Interviewer: The target is a YciI family protein from Niveibacterium, with this sequence: MFLILLDYVAPAAEIDRHVEAHRRHLAEQYAAGRLLLSGPQVPREGGVIIACVRAREEVEAVMLRDPFVVADVVRYRVIEFVARASHPALGSFIEAPTV

The starting binder is a nanobody, numbered sequentially along its chain: AVQLQASGGGFVQPGGSLRLSCAASGFTNGRNFIGWFRQAPGKEREFVSAIYIPGGTTYYADSVKGRFTISRDNSKNTVYLQMNSLRAEDTATYYCAAMEVSRNSLGGTEMYWGQGTQVTVSS

Predicted complex (target, then binder):
């Protein structure tokens, strides 16, 4: 499992120009089974994405397509973790998807 | 610092072919993506293709699958984009880009961008 922490490095107006495209990108990744959960931080200084892929390079392959990354308006950090426990409703999503 | 040199753009008729080249240097490790992005006038920059240097796994945008092929030479971090069956909507400035993949769980990730090369597909 991977936690992706996005930090905005551009003004909010510049970020907002890319929000719709970013959401479309995330929708595609959800449909492909690569993402579990995502949303803006509170306060709105970036975003959070939880990915259920097998390797760090698969996370980076996802992020290469993110309009925020492409437009150079974010920086991000990737944290790998082991899903030791989860809500029972998430059981099938905790396993890394087969490619 | 990572340096990227893109070349090979030009004018071509619909259905034609072009081959883009990207020479890359200055990586601090051998775990990197090298790939292509494009921006048409009045549109957002979009992902086209990338290759992961260890193992050579390739990635394509849906709009170019089956028409474009990304590859690398065996000797250096030089990648090629073979563009076949070109269409008017492929007209854009094409940018080579790279990303180094961190091995640590708290490592940051940064993208590096080259200068663009123009591809124009027109009758």
């Amino acid at each position: 499992m991977f936690l992706i922490l996005l930090d905005y490095v551009a003004p909010a107006a510049e970020i907002d120009r890319h929000v719709e495209a970013h959401r479309r990108h995330l929708a595609e990744q959800y449909a492909a089974g690569r993402l579990l959960l995502s949303g803006p931080q509170v306060p709105r200084e970036g975003g959070v994405i939880i990915a259920c892929v097998r390797a760090r390079e698969e996370v980076e392959a996802v992020m290469l397509r993110d309009p925020f990354v492409v437009a150079d308006v974010v920086r991000y950090r990737v944290i790998e973790f082991v899903a030791r426990a989860s809500h029972p409703a998430l059981g099938s999503f905790i396993e890394a998807p087969t490619v | 610092a990572v340096q990227l040199q893109a070349s090979g753009g030009g004018f071509v008729q619909p259905g034609g072919s072009l081959r883009l080249s990207c020479a890359a240097s200055g990586f601090t490790n051998g775990r990197n993506f090298i790939g292509w992005f494009r921006q048409a006038p009045g549109k957002e920059r979009e992902f086209v293709s990338a290759i992961y240097i260890p193992g050579g796994t390739t990635y394509y945008a849906d709009s170019v699958k089956g028409r474009f092929t990304i590859s690398r030479d065996n000797s250096k971090n030089t990648v090629y984009l073979q563009m076949n069956s070109l269409r008017a909507e492929d007209t854009a400035t094409y940018y080579c880009a790279a990303m180094e993949v961190s091995r640590n769980s708290l490592g940051g990730t940064e993208m590096y961008w080259g200068q663009g090369t123009q591809v124009t597909v027109s009758s």

Where does it sit?

Designer: Mainly against a helical stretch of the target, where acidic Glu57 and Glu60 lie beside nonpolar Ala61, Leu64 and Val70, with a strand carrying Tyr76 nearby. All the structures and outcomes here are computed, and none has been tested experimentally.

Interviewer: That design is our first parent sequence. What does changing its Gly55 to Ser do?

Designer: Predicted affinity stays about level, so the parent stands. Neither residue makes lasting contact with the target from this CDR2 position.

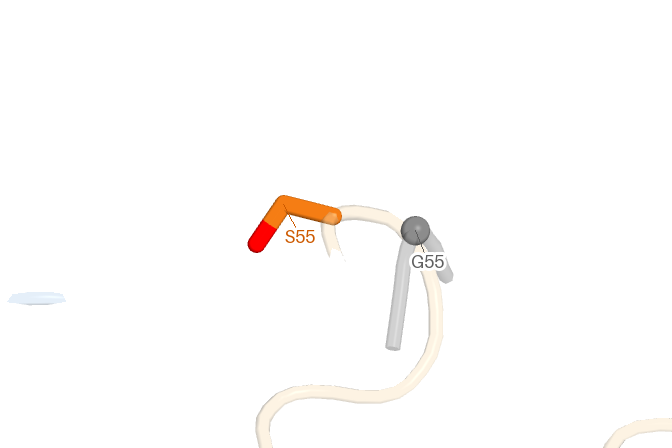
Gly55 to Ser, with old in gray and new in orange; target residues, blue in close-ups, are too distant to appear here. Each close-up shows one of several predicted models, with close polar atoms joined by dashes; only those that persist from model to model count as bonds in the text.

Interviewer: What about Phe33 to Met, Met99 to Tyr and Ser105 to Trp?

Designer: That mutant is far less likely to bind, by the model. Phe33 in CDR1 and Met99 in CDR3 both rest on the target's Glu60 and Leu64, while Ser105 only grazes the strand. The mutant cannot be placed reliably, and no single change can be blamed.

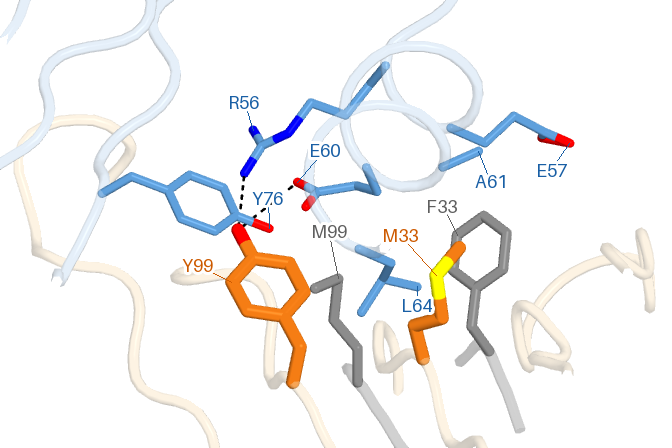
Phe33 to Met and Met99 to Tyr, with target Glu57, Glu60, Ala61 and Leu64.

Interviewer: And Tyr52 to Arg, in CDR2?

Designer: It comes out behind in the prediction. Tyrosine lies against target Glu57, and arginine adds salt bridges to Glu57 and Glu60. But the binder's Phe33 loses contact with target Glu57 and Ala61, so the charge pairing may come at the expense of packing.

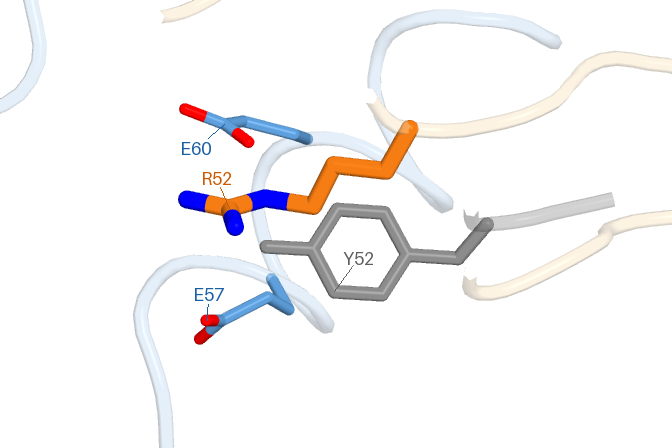
Tyr52 to Arg, with target Glu57 and Glu60.

Interviewer: How does Phe33 to Arg fare?

Designer: Predicted affinity falls sharply. The ring spans target Glu57, Glu60, Ala61 and Leu64, and with arginine no dependable arrangement emerges. A charge probably suits the nonpolar part of that patch poorly.

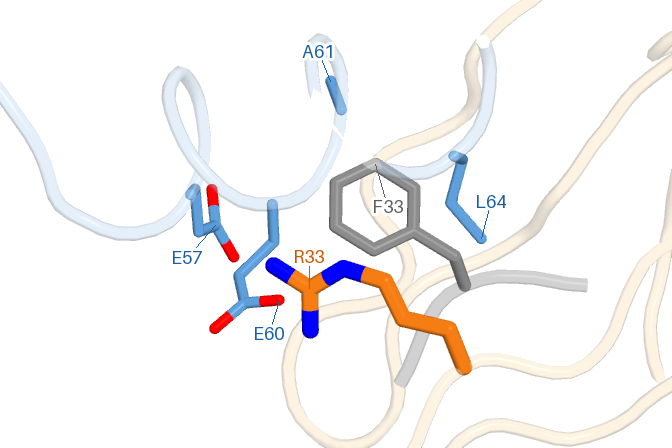
Phe33 to Arg, with target Glu57, Glu60, Ala61 and Leu64.

Interviewer: Take Phe33 to Val, Met99 to His, Ser102 to His and Met111 to Leu.

Designer: Together they are predicted to diminish binding greatly. Phe33, Met99 and Met111 surround target Leu64, and Ser102 brushes target Arg56. Disturbing that nonpolar cluster is a plausible cause, though the new contacts are uncertain.

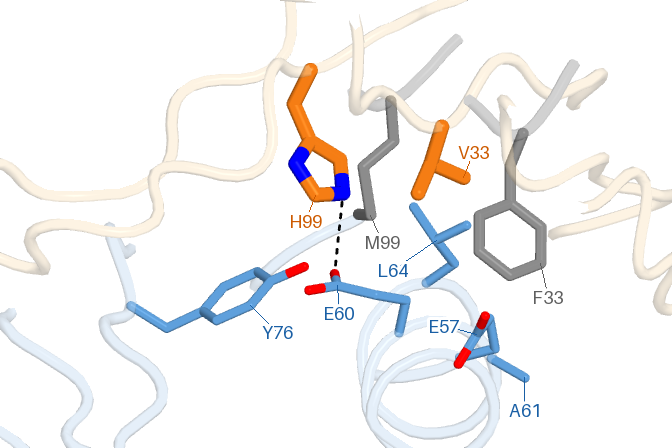
Phe33 to Val and Met99 to His, with target Glu60, Ala61 and Leu64.

Interviewer: What happens with Arg103 to Tyr, in CDR3?

Designer: It comes out ahead in the prediction and becomes the parent sequence. Arginine has no stable partner, whereas tyrosine leans on target Arg56 and hydrogen bonds to Glu57. The loop also trades a bond from Asn104 to target Arg56 for a backbone bond from Gly108 to target Tyr76, so the gain may not be the ring's alone.

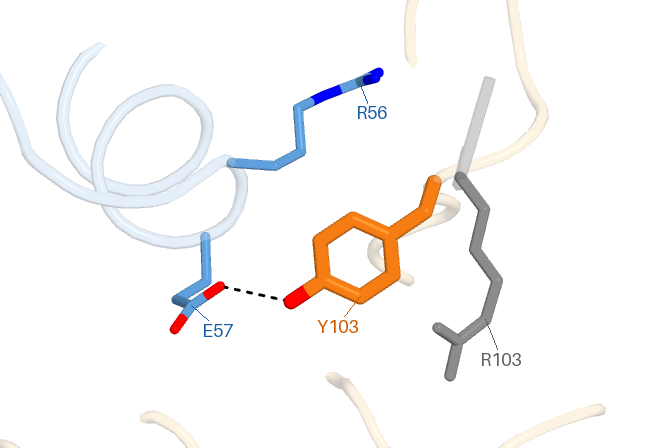
Arg103 to Tyr, with target Arg56 and Glu57.

Interviewer: And Tyr52 to Ser, Ile53 to Leu, Met99 to Leu and Val101 to Pro?

Designer: The prediction is roughly a tie, so they are not kept. Ser52 hydrogen bonds to target Glu57, and position 53 stays out of contact. Leu99 covers target Glu60 and Leu64 as methionine does, while Pro101 keeps valine's contact with Glu60 but not Glu57.

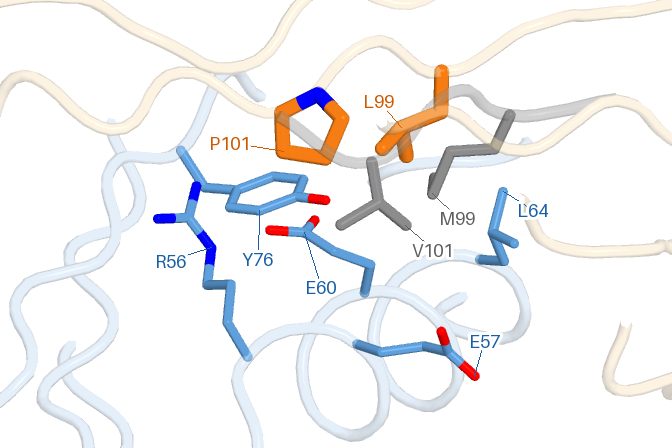
Met99 to Leu and Val101 to Pro, with target Glu57, Glu60 and Leu64.

Interviewer: What of Ile34 to Met, in CDR1?

Designer: It is about as likely to bind, by the model, and the parent stays. Neither side chain engages the target. The new hydrogen bonds from the binder's Tyr103 and Gly108 vanish, suggesting that they are dispensable.

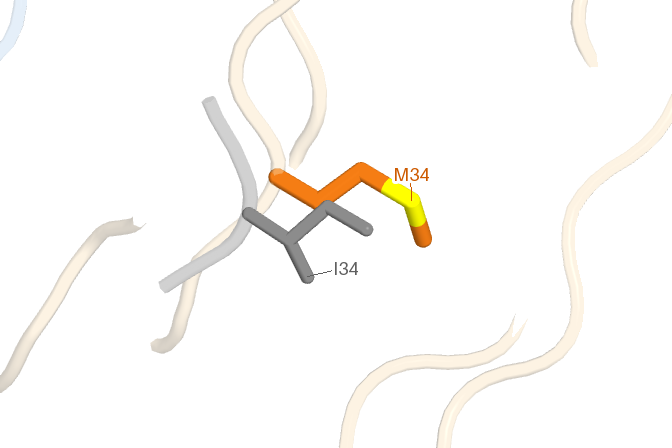
Ile34 to Met, with no target residue near enough to draw.

Interviewer: How about Phe33 to Thr?

Designer: Predicted affinity falls. Threonine reaches only target Leu64, giving up Glu57, Glu60 and Ala61. It is probably too small to replace the ring, despite new contacts elsewhere.

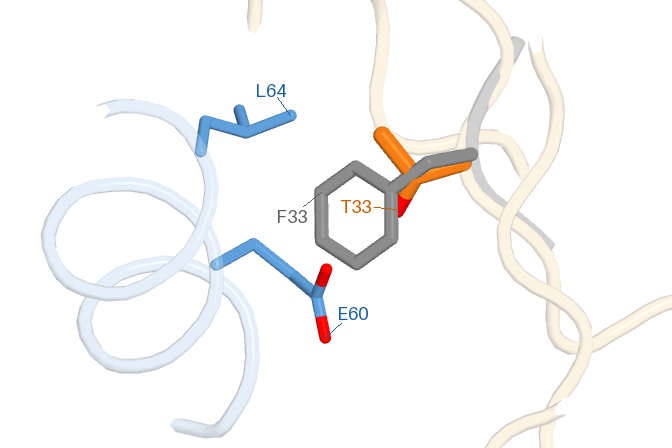
Phe33 to Thr, with target Glu60 and Leu64 and the old binder overlaid on the new pose.

Interviewer: And Tyr59 to Phe, in CDR2?

Designer: It comes out far behind in the prediction. Tyr59 sits against target Ala61, and the mutant has no trustworthy placement. Only a hydroxyl is removed, and the parent's contacts do not explain so large an effect.

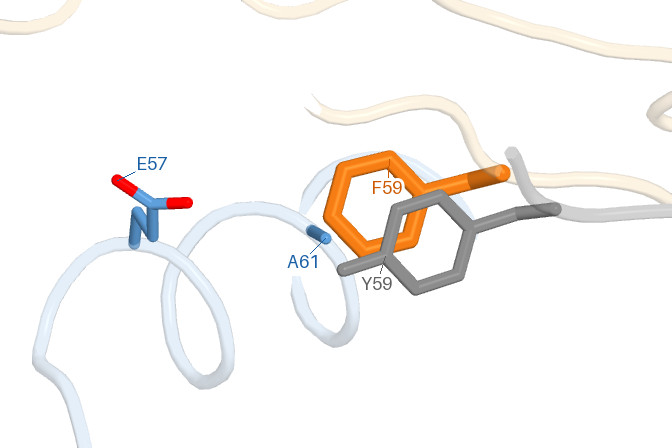
Tyr59 to Phe, with target Glu57 and Ala61.

Interviewer: Consider Tyr52 to Arg, Met99 to Asp, Ser105 to Ile and Leu106 to Asp.

Designer: This mutant is much less likely to bind, by the model. Its contacts cannot be read, but Arg52 is already unfavorable alone, and Asp99 would put an acid by target Glu60 and Leu64, which may add to the cost. The parent's Ser105 and Leu106 only skim the target.

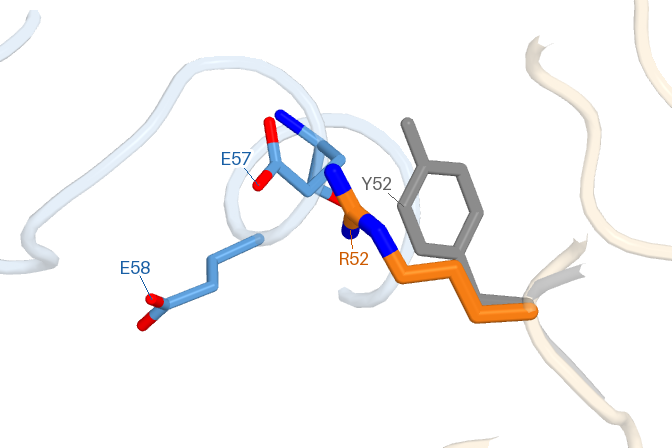
Tyr52 to Arg, overlaid on the parent's pose, with target Glu57 and Glu58.

Interviewer: What about Gly55 to Ser, Val101 to Pro and Leu106 to Asn?

Designer: Predicted affinity rises, and all three enter the parent sequence. Ser55 remains out of contact, Pro101 rests on target Glu60, and Asn106, like leucine, grazes target Arg77. Hydrogen bonds appear elsewhere, from the binder's Arg45, Tyr60 and Gly107 to target Val70, Arg65 and Arg56, respectively. The benefit may be indirect, and no one change can claim it.

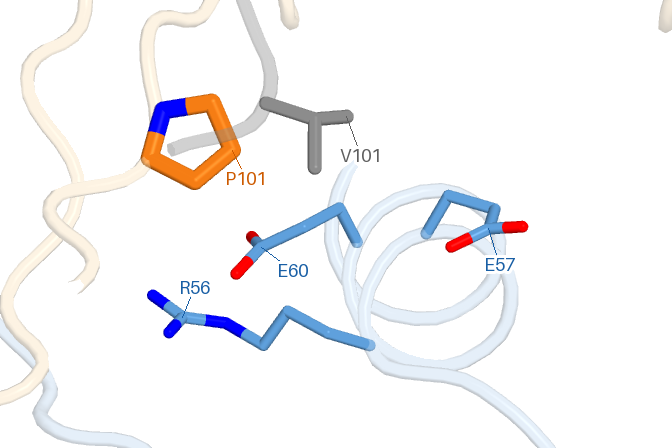
Val101 to Pro, with target Arg56, Glu57 and Glu60.

Interviewer: And Pro54 to Arg, Gly107 to Leu and Glu110 to Lys?

Designer: They are predicted to diminish binding severely. Positions 54 and 110 stay clear of the target. Leu107 lacks glycine's backbone bonds to target Arg56 and Val78, and the binder's Gly108 and Thr109 also lose bonds to Arg56. CDR3 seems to rearrange, though any of the changes could be responsible.

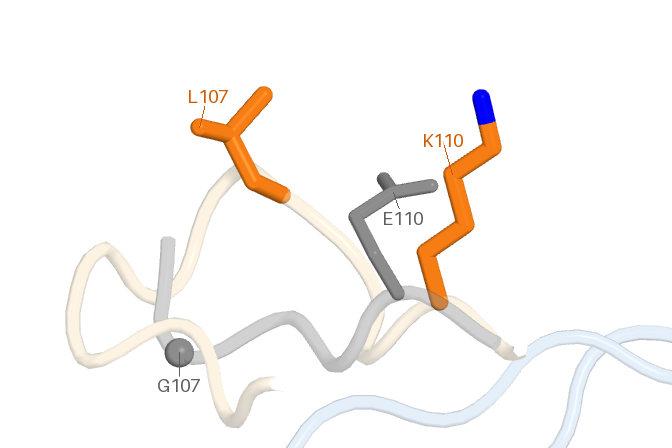
Gly107 to Leu and Glu110 to Lys, with the old binder overlaid on the new pose and no target residue in range.

Interviewer: How do Phe33 to Arg, Pro101 to Ser and Gly108 to Ala fare?

Designer: The mutant comes out far behind in the prediction. Phe33 and Pro101 rest on target Glu60, and Gly108's backbone bonds to target Arg56, but the mutant finds no reliable placement. Arg33 may suffice to explain this, given its effect alone.

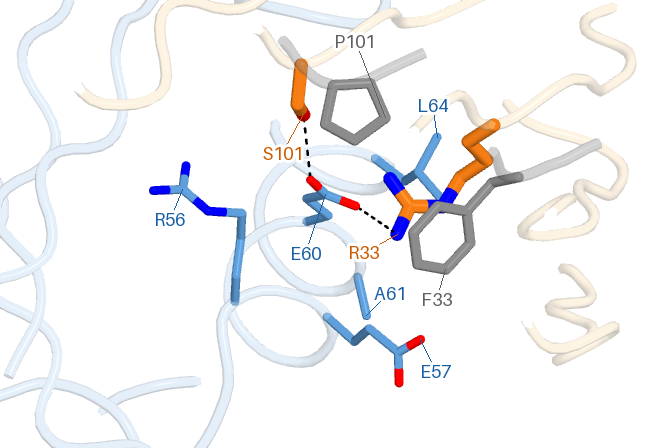
Phe33 to Arg and Pro101 to Ser, with target Arg56, Glu57, Glu60 and Leu64.

Interviewer: What does returning Tyr103 to Arg do?

Designer: Predicted affinity hardly moves, and tyrosine stays. Arginine loses the ring's contact with target Arg56, while the binder's Thr109 gains a backbone bond to target Tyr76. Tyrosine's earlier advantage apparently depends on the surrounding sequence.

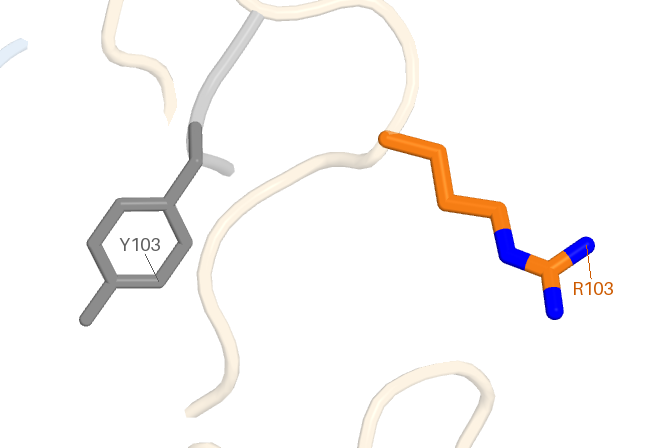
Tyr103 to Arg, with the old binder overlaid on the new pose and no target residue in range.

Interviewer: And Tyr52 to Ser alone?

Designer: It is about equally likely to bind, by the model, so the parent stands. Hydrogen bonds from Ser52 and Ser55 to target Glu57 may offset the lost ring.

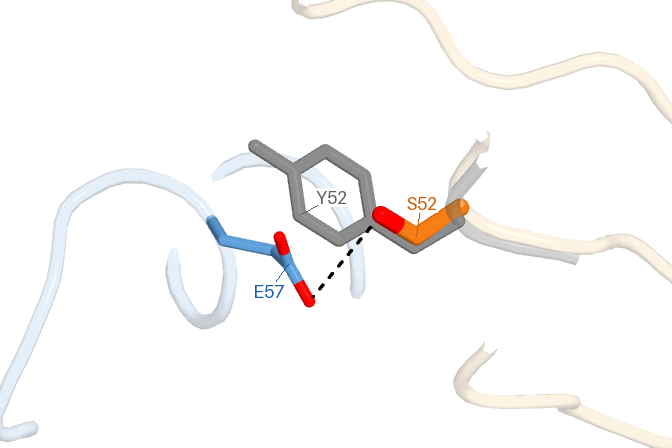
Tyr52 to Ser, with target Glu57.

Interviewer: How about Met99 to Leu, Ser105 to Pro, Gly107 to Leu and Gly108 to Pro?

Designer: They are predicted to boost binding and join the parent sequence. Leu99 still covers target Glu60 and Leu64. The glycines' bonds to target Arg56 and Val78 go, but Pro105's backbone bonds to target Arg77, Pro108 meets target Arg75, and Thr109 pairs backbones with target Tyr76. A stiffer loop may fit this strand, though no change is isolated.

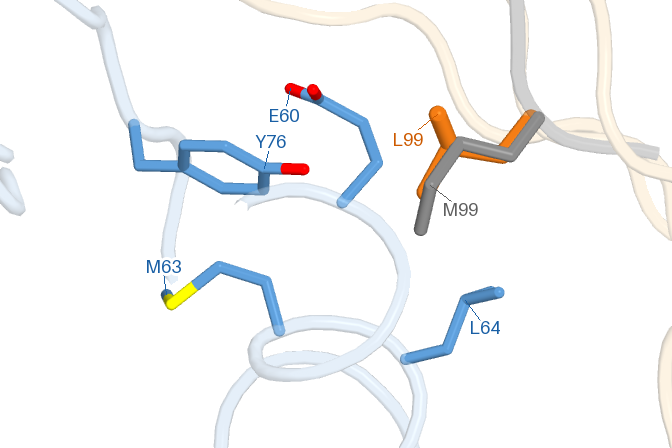
Met99 to Leu, with target Glu60, Met63, Leu64 and Tyr76.

Interviewer: And Phe33 to Arg, Leu107 to Tyr and Thr109 to Met?

Designer: Predicted affinity falls steeply. The parent's Thr109 lies on target Tyr76 and Leu107 brushes target Arg77, while the mutant's contacts are uncertain. Arg33 is again a likely cause.

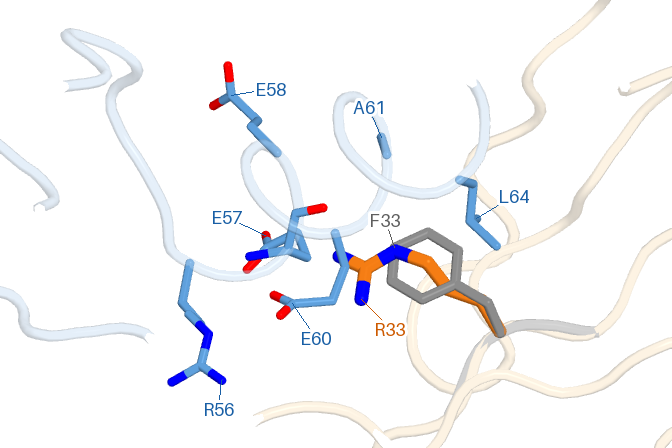
Phe33 to Arg, overlaid on the parent's pose, with target Glu57, Glu60, Ala61 and Leu64.

Interviewer: Which design is best overall?

Designer: The one carrying Ser55, Leu99, Pro101, Tyr103, Pro105, Asn106, Leu107 and Pro108. It comes out far ahead of the start in the prediction, with moderate confidence in its interface. Its sequence is: AVQLQASGGGFVQPGGSLRLSCAASGFTNGRNFIGWFRQAPGKEREFVSAIYIPSGTTYYADSVKGRFTISRDNSKNTVYLQMNSLRAEDTATYYCAALEPSYNPNLPTEMYWGQGTQVTVSS

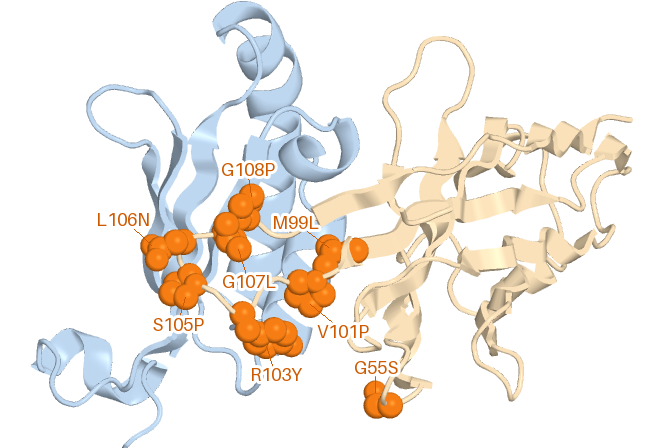
The final complex, with the target pale blue, the binder pale orange and changed side chains as orange spheres.

Interviewer: What does this target want from a binder?

Designer: The predictions favor Phe33 and a nonpolar residue at 99 over target Glu60 and Leu64, Tyr59, hydroxyl retained, by target Ala61, and a CDR3 whose backbone meets the strand around target Tyr76. Framework Phe37, Arg45 and Trp113 cover target Val70, though they are never varied. Position 52 accepts tyrosine or serine. The predictions argue against shrinking residue 33, and against arginine at 33 or 52, despite the target's nearby acids.